The target is a Cu(I)-responsive transcriptional regulator from Gammaproteobacteria, or possibly one domain of it.

Target sequence: MTTISDAASQLGVSPHTLRYYEKIKLIPPVAKSAAGRRNYSNNDIVHIQFIKRAQRMQFTLDEIKLLLDLDRSNAAPKPPARALVAEKLTAIEENLQELKQLKRDLTQMLDACVQSSESEVCPIIEGLKHAPSKEKSNDQTHN

The site combines helical residues (His16, Thr17, Tyr20, Tyr21, Ile24, Lys52, Gln55, Arg56 and Leu61) with two loop stretches, Gly12 to Ser14 and Gln58 to Thr60. The binder is a nanobody, numbered sequentially along its chain.

Starting nanobody: QVQLQESGGGLVQPGGSLRLSCAASGTTIGNRNLGWYRQAPGKERELVASIFFDGHTEYAESVEGRFTISRDNVKNTLYLQMNSLKPEDTAMYYCRDEFYDSWGQGTQVTVSS

Predicted structure:
């Protein structure tokens, strides 16, 4: 028998989170004991672990709900699951490119500052002043 | 390295108010399940308030109507507004993001006449 407190501790979430997931039907209703207290089964635990793992992979709640529906209801879940993951990968790649561009921009500003004399204007400060309209951080091809 | 830093505690008279802050670094707290916990001397740590990834909130019965949890995604900070404070609210208060398995030092709230 696994109480809500035991389940929350085991899963690293709060009891509020477990009740909320049931309320929004992200997990099915949890069976109750004769005393009316929730009794989490092994399947309940595995279900919540699935949700936590998907959240760590940056899936949204709606995406997680779709994945759970595919797992439960479909003999051919691979094409829609593949499409969902491909879309997630595309979004991640876009974010990586933005971060890479930011890194290049900051590196250039820092290098310019290191190479300037103390009497010269700070390239970091000047770069920030002059580029609001040119999108100089991560999109230099915006012509 | 992800860090959560609590602040804003202090000594206050019964009926008074305090606002606790929990500043996050090394991660963003948007789309997270977050909570405030408290531990009074000689008692177990208890959950006081939760805010979920979608903004919905839940409160312990003992504080409902008096406490408000909120999140500022721009400042990356979780708050607990505590009104109508009572001596039984005296405790060390902790914030938590559900992805972490350790607790910080917390911030002390003391309500005494």

Nothing here has been made or tested; all structures and outcomes are computed. Each mutant is built from the incumbent, the best design so far, and compared with it.

## Mutant 1

With isoleucine in place of His56 and phenylalanine in place of Glu98, is the nanobody a stronger predicted binder? His56, in CDR2, hydrogen-bonds to and rests on target Tyr20. Glu98, in CDR3, touches target Val13 and hydrogen-bonds to Ser14 and Thr17.

Result: No, it is predicted to be far weaker, and no reliable pose emerges. Neither new side chain can hydrogen-bond, a plausible cause, though the blame cannot be divided.

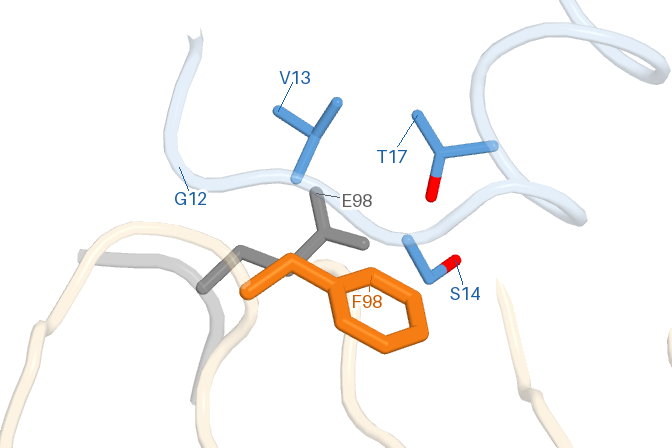
Phenylalanine in place of Glu98, overlaid on the incumbent's pose near target Val13, Ser14 and Thr17, with the old side chain gray, the new one orange and target residues blue. Each close-up shows one of several predicted models, with close polar atoms joined by dashes; the text follows the consensus of the predictions, so the two can differ.

## Mutant 2

Are arginine in place of Asp54 and histidine in place of Glu98 positive, negative or null for predicted affinity? Asp54, in CDR2, leans on and hydrogen-bonds to target Tyr20; Glu98 holds target Ser14 and Thr17.

Result: Strongly negative, most likely. The model cannot place this mutant with confidence. Two carboxylates, both good hydrogen-bond acceptors, vanish together, and either loss may matter.

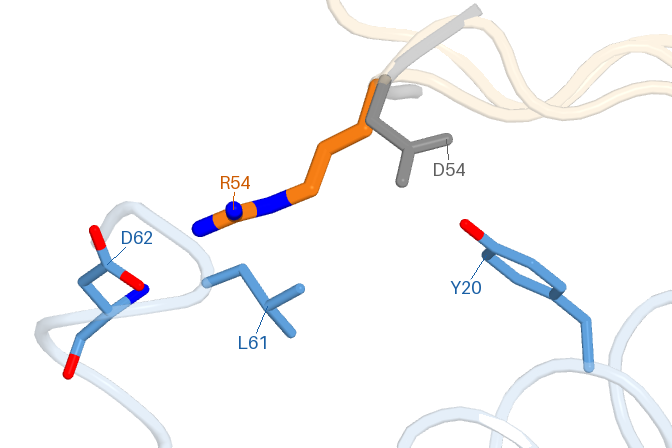
Arginine in place of Asp54, overlaid on the incumbent's pose near target Tyr20, Leu61 and Asp62.

## Mutant 3

Good or bad for modelled binding: asparagine in place of Phe52 and leucine in place of Phe53? In CDR2, Phe52 lies against target His16, Thr17 and Tyr20, and Phe53 against target Tyr21 and Leu61.

Result: Very bad, by prediction, with no dependable pose. Removing both rings probably strips too much surface from this aromatic patch.

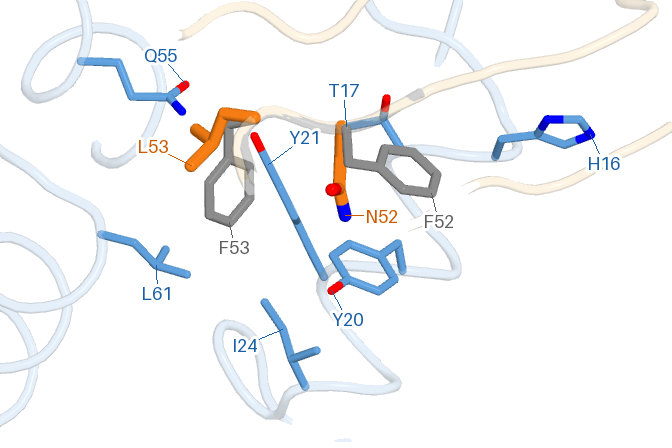
Asparagine in place of Phe52 and leucine in place of Phe53, overlaid on the incumbent's pose near target His16, Tyr20, Tyr21 and Leu61.

## Mutant 4

Do tryptophan in place of Arg96 and leucine in place of Phe99 tend to improve or spoil binding? In CDR3, Arg96 only grazes target Gly12 and Val13, while Phe99 rests on target Arg56.

Result: They are predicted to improve it greatly, and this becomes the incumbent. Trp96 settles against target Val13 and Ser14. Leu99 meets target Lys52, Gln55 and Arg56, and its backbone hydrogen-bonds to Arg56. Better packing at both positions seems to outweigh the loss of Ser50's contacts with target His16 and of His56's hydrogen bond to target Tyr20.

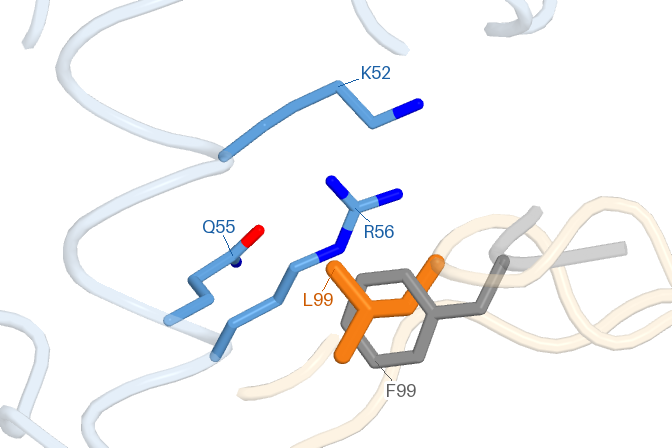
Leucine in place of Phe99, beside target Lys52, Gln55 and Arg56.

## Mutant 5

Do serine in place of Asp54 and isoleucine in place of Leu99 compromise binding relative to the incumbent? Asp54 bonds to target Tyr20, and Leu99 sits against target Lys52, Gln55 and Arg56.

Result: Yes, severely, the prediction says, and no convincing pose remains. Serine may fall short of Tyr20, or isoleucine's branch near the backbone may spoil the fit.

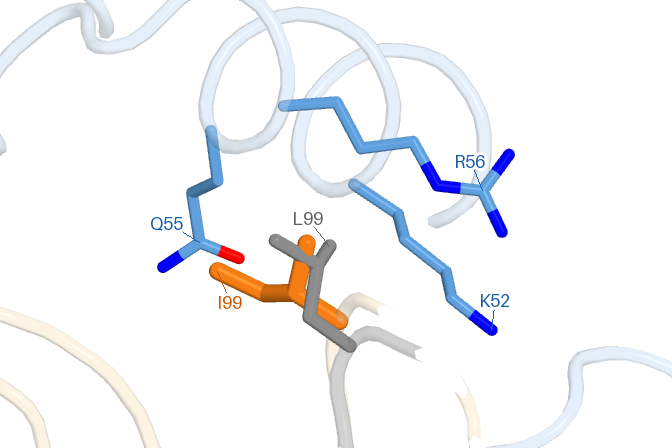
Isoleucine in place of Leu99, with target Lys52, Gln55 and Arg56.

## Mutant 6

What does aspartate in place of Phe52 do to the interaction? The ring covers target His16, Thr17 and Tyr20.

Result: It loosens the modelled interaction drastically, leaving no trustworthy pose. This lone substitution suggests that a small, charged group cannot replace the ring's broad contact, which also fits mutant 3.

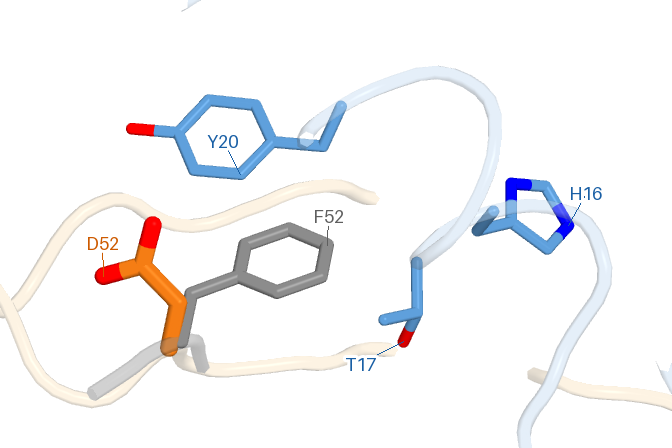
Aspartate in place of Phe52, overlaid on the incumbent's pose near target His16, Thr17 and Tyr20.

## Mutant 7

Do serine in place of Phe53 and tyrosine in place of Glu58 make a stronger binder? Phe53 contacts target Tyr21 and Leu61; Glu58, also in CDR2, now only brushes target His16 and Tyr20.

Result: Yes, stronger by prediction, and both substitutions carry forward. Tyr58 lies against target His16, while Ser53 just reaches target Gln55 and Leu61. The binder's Asn31 gains a hydrogen bond to the backbone of target Phe59, and Asp54 gains contact with target Leu61. The smaller serine may let its neighbours approach, and tyrosine may suit the histidine ring, but neither is tested alone.

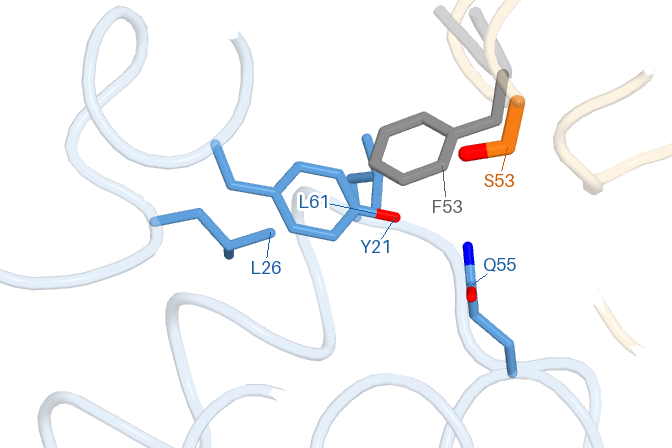
Serine in place of Phe53, near target Tyr21, Gln55 and Leu61.

## Mutant 8

How do aspartate in place of Glu98 and phenylalanine in place of Tyr100 rate for predicted affinity? Glu98 contacts target Val13 and hydrogen-bonds to Thr17 and the Ser14 backbone. Tyr100, in CDR3, skims target Arg56.

Result: Strongly negative, most likely. Asp98 keeps target Val13 and the Thr17 bond but loses the Ser14 bond, while Phe100 rests on target Arg56. Aspartate is probably too short to bridge both partners, though the lost tyrosine hydroxyl may contribute.

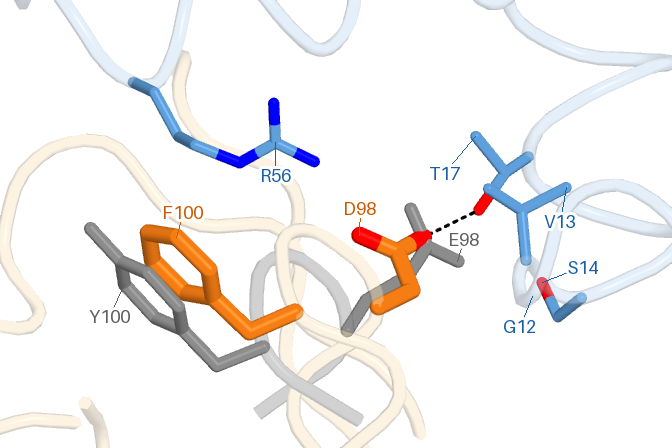
Aspartate in place of Glu98 and phenylalanine in place of Tyr100, with target Val13, Ser14, Thr17 and Arg56.

## Mutant 9

Are leucine in place of Glu98 and phenylalanine in place of Tyr100 good or bad for binding? Glu98 bridges target Ser14 and Thr17, and Tyr100 lightly touches target Arg56.

Result: Very bad in the model, which finds no secure pose. Mutant 8 also has Phe100 and keeps a pose, so the further loss likely reflects leucine's inability to accept hydrogen bonds.

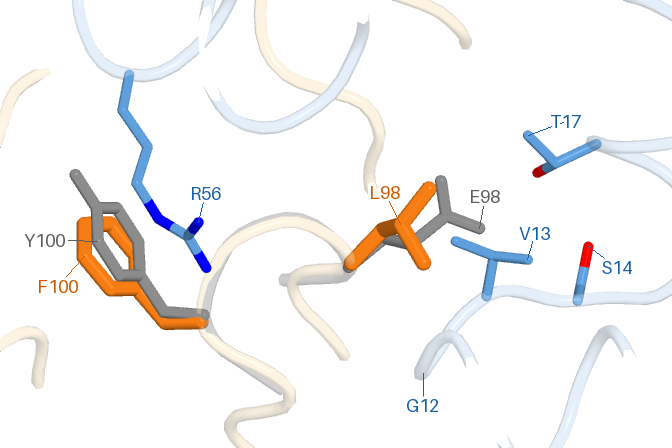
Leucine in place of Glu98 and phenylalanine in place of Tyr100, overlaid on the incumbent's pose near target Ser14, Thr17 and Arg56.

## Mutant 10

Would lysine in place of Arg32 and asparagine in place of Tyr58 improve binding or spoil it? Arg32, in CDR1, grazes target Gln58, and the binder's Tyr58 rests on target His16.

Result: They are expected to spoil it badly. Lys32 makes no lasting contact, and Asn58 trades packing for a hydrogen bond to target His16. That bond may be a poor exchange for a ring, though lysine could share the blame.

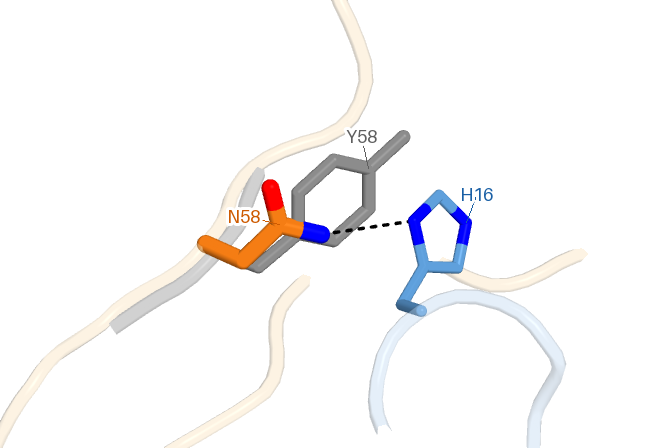
Asparagine in place of Tyr58, beside target His16.

## Mutant 11

Do glutamate in place of Tyr58 and arginine in place of Trp96, both starting residues, compromise binding? Tyr58 contacts target His16; Trp96 contacts target Val13 and Ser14.

Result: Yes, predicted binding falls. Glu58 still touches target His16, Arg96 hydrogen-bonds to the backbone of target Gly12, and Glu98 loses its packing on target Thr17. Ser50 regains target His16 and framework Leu47 reaches target Ser14, apparently without making up the difference. At least one of the two aromatic side chains seems to matter.

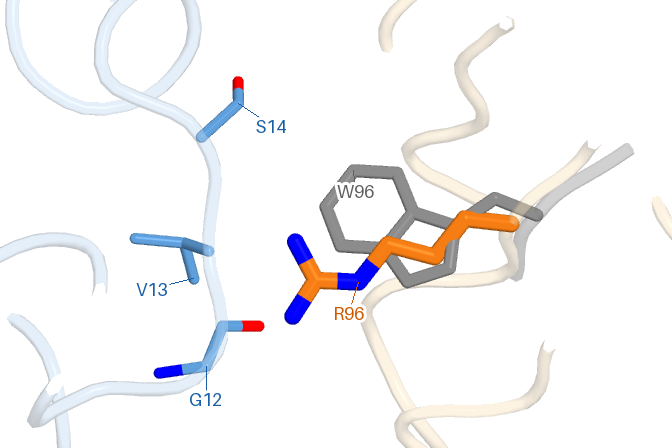
Arginine in place of Trp96, near target Gly12, Val13 and Ser14.

## Mutant 12

What does serine in place of Gly30 do to the interaction? This CDR1 glycine has no consistent contact with the target.

Result: Nothing notable; the predicted interaction holds, and the incumbent stays. Serine makes no steady contact either, which probably explains the indifference.

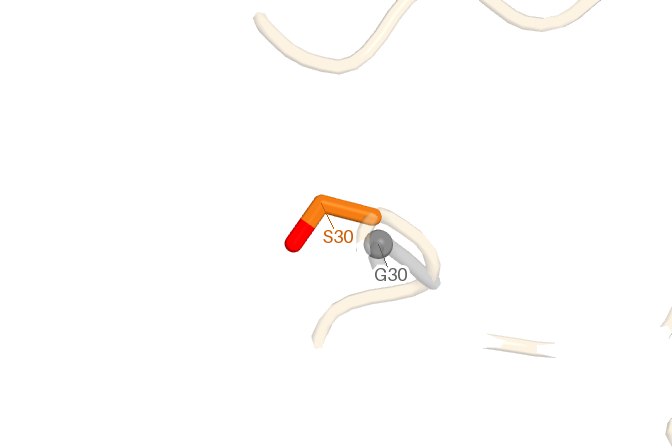
Serine in place of Gly30, with no target residue close enough to be drawn.

## Mutant 13

Is the nanobody a stronger binder with lysine in place of Arg32 and glycine in place of Asp54? Arg32 brushes target Gln58. Asp54 touches target Tyr20 and Leu61 and hydrogen-bonds to the former.

Result: No, it is predicted to be weaker. Lys32 finds no steady partner. Gly54 bonds to target Tyr20 through its backbone, and Ser53 moves against target Leu61, perhaps partly making up for the missing aspartate side chain.

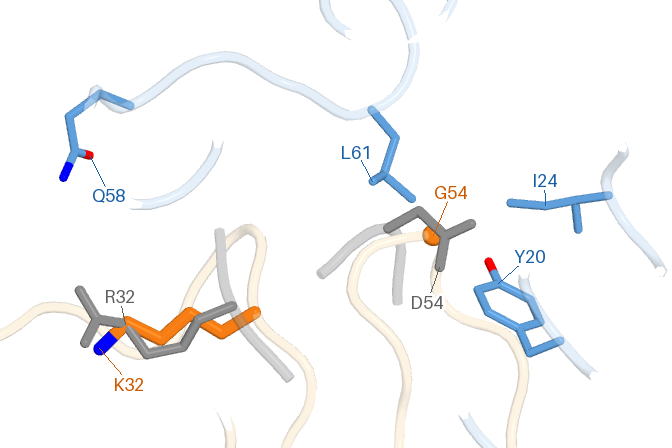
Glycine in place of Asp54 and lysine in place of Arg32, with target Tyr20, Gln58 and Leu61.

## Mutant 14

Is lysine in place of Asp54 positive, negative or null for affinity? The aspartate sits against target Tyr20 and Leu61, bonding to the tyrosine.

Result: Strongly negative, by prediction, with no credible pose. Lysine is long and its side chain cannot accept a hydrogen bond. With the arginine, serine and glycine mutants, this suggests that a compact carboxylate fits best.

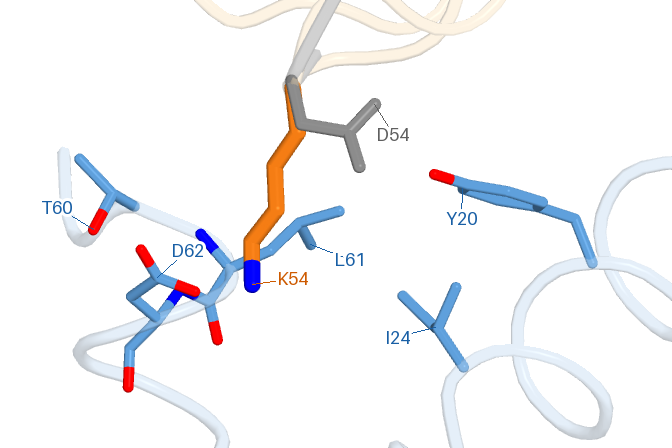
Lysine in place of Asp54, overlaid on the incumbent's pose near target Tyr20, Leu61 and Asp62.

## Mutant 15

Good or bad for binding: serine in place of Glu98? The glutamate touches target Val13 and hydrogen-bonds to Thr17 and the Ser14 backbone.

Result: Very bad, as computed, and no firm pose is found. With nothing else changed, polarity alone seems insufficient; the position probably needs glutamate's reach and its two accepting oxygens.

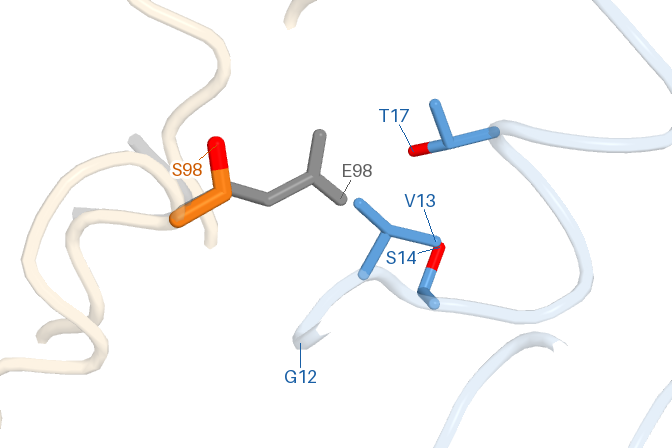
Serine in place of Glu98, overlaid on the incumbent's pose near target Val13, Ser14 and Thr17.

## Mutant 16

Do aspartate in place of Asn31 and proline in place of Glu98 tend to help or harm binding? Asn31, in CDR1, hydrogen-bonds to the backbone of target Phe59, while Glu98 links target Ser14 and Thr17.

Result: They are predicted to harm it greatly, and the pose becomes uncertain. Losing Glu98 could explain this by itself, so little is learned about Asp31.

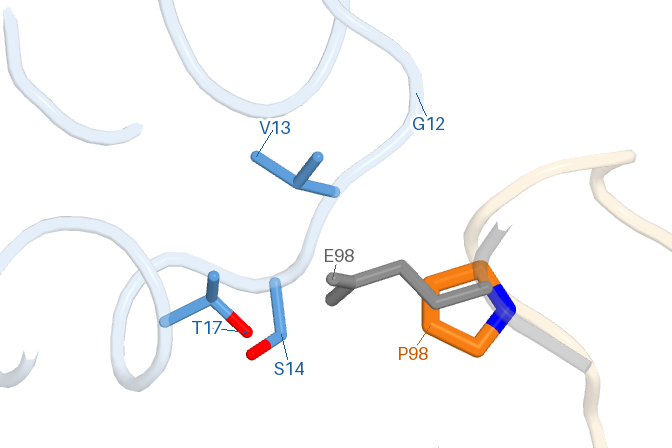
Proline in place of Glu98, overlaid on the incumbent's pose near target Val13, Ser14 and Thr17.

## Mutant 17

Does serine in place of Arg32 compromise binding relative to the incumbent? The arginine makes only glancing contact with target Gln58.

Result: No, it is a predicted improvement and becomes the incumbent. Ser32 has no steady contact, but neighbouring Asn31 gains hydrogen bonds to target Gln55 and settles on target Gln58, while Phe52 loses target His16. Removing a long, charged side chain may let CDR1 sit closer, which lysine would not be expected to do.

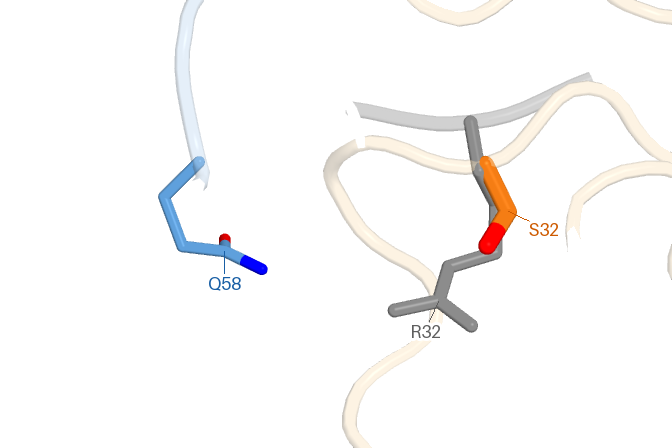
Serine in place of Arg32, near target Gln58.

## What the target wants

The best design overall is mutant 17, which differs from the start by Ser32, Ser53, Tyr58, Trp96 and Leu99. It is predicted to bind far better than the start, with moderate confidence in its interface.

Final nanobody: QVQLQESGGGLVQPGGSLRLSCAASGTTIGNSNLGWYRQAPGKERELVASIFSDGHTYYAESVEGRFTISRDNVKNTLYLQMNSLKPEDTAMYYCWDELYDSWGQGTQVTVSS

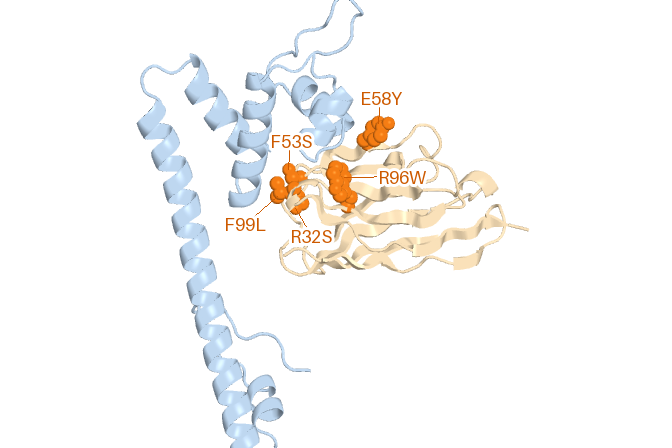
The final complex, with the target pale blue, the binder pale orange and side chains that differ from the start as orange spheres.

The predictions favor three anchors on the binder, each supported by a single substitution: glutamate at 98 to bridge target Ser14 and Thr17, aspartate at 54 to bond to target Tyr20, and phenylalanine at 52 to cover target Thr17 and Tyr20.

Around these, on evidence from paired substitutions, they favor tryptophan at 96 against the target's Gly12 to Ser14 loop, leucine at 99 against target Lys52, Gln55 and Arg56, and tyrosine at 58 against target His16. Small serines suit positions 32 and 53, apparently helping Asn31 reach target Gln55, Gln58 and Phe59.

They argue against shortening or neutralizing Glu98, putting a long positive side chain at 54, or exchanging the ring at 52 for a small polar group.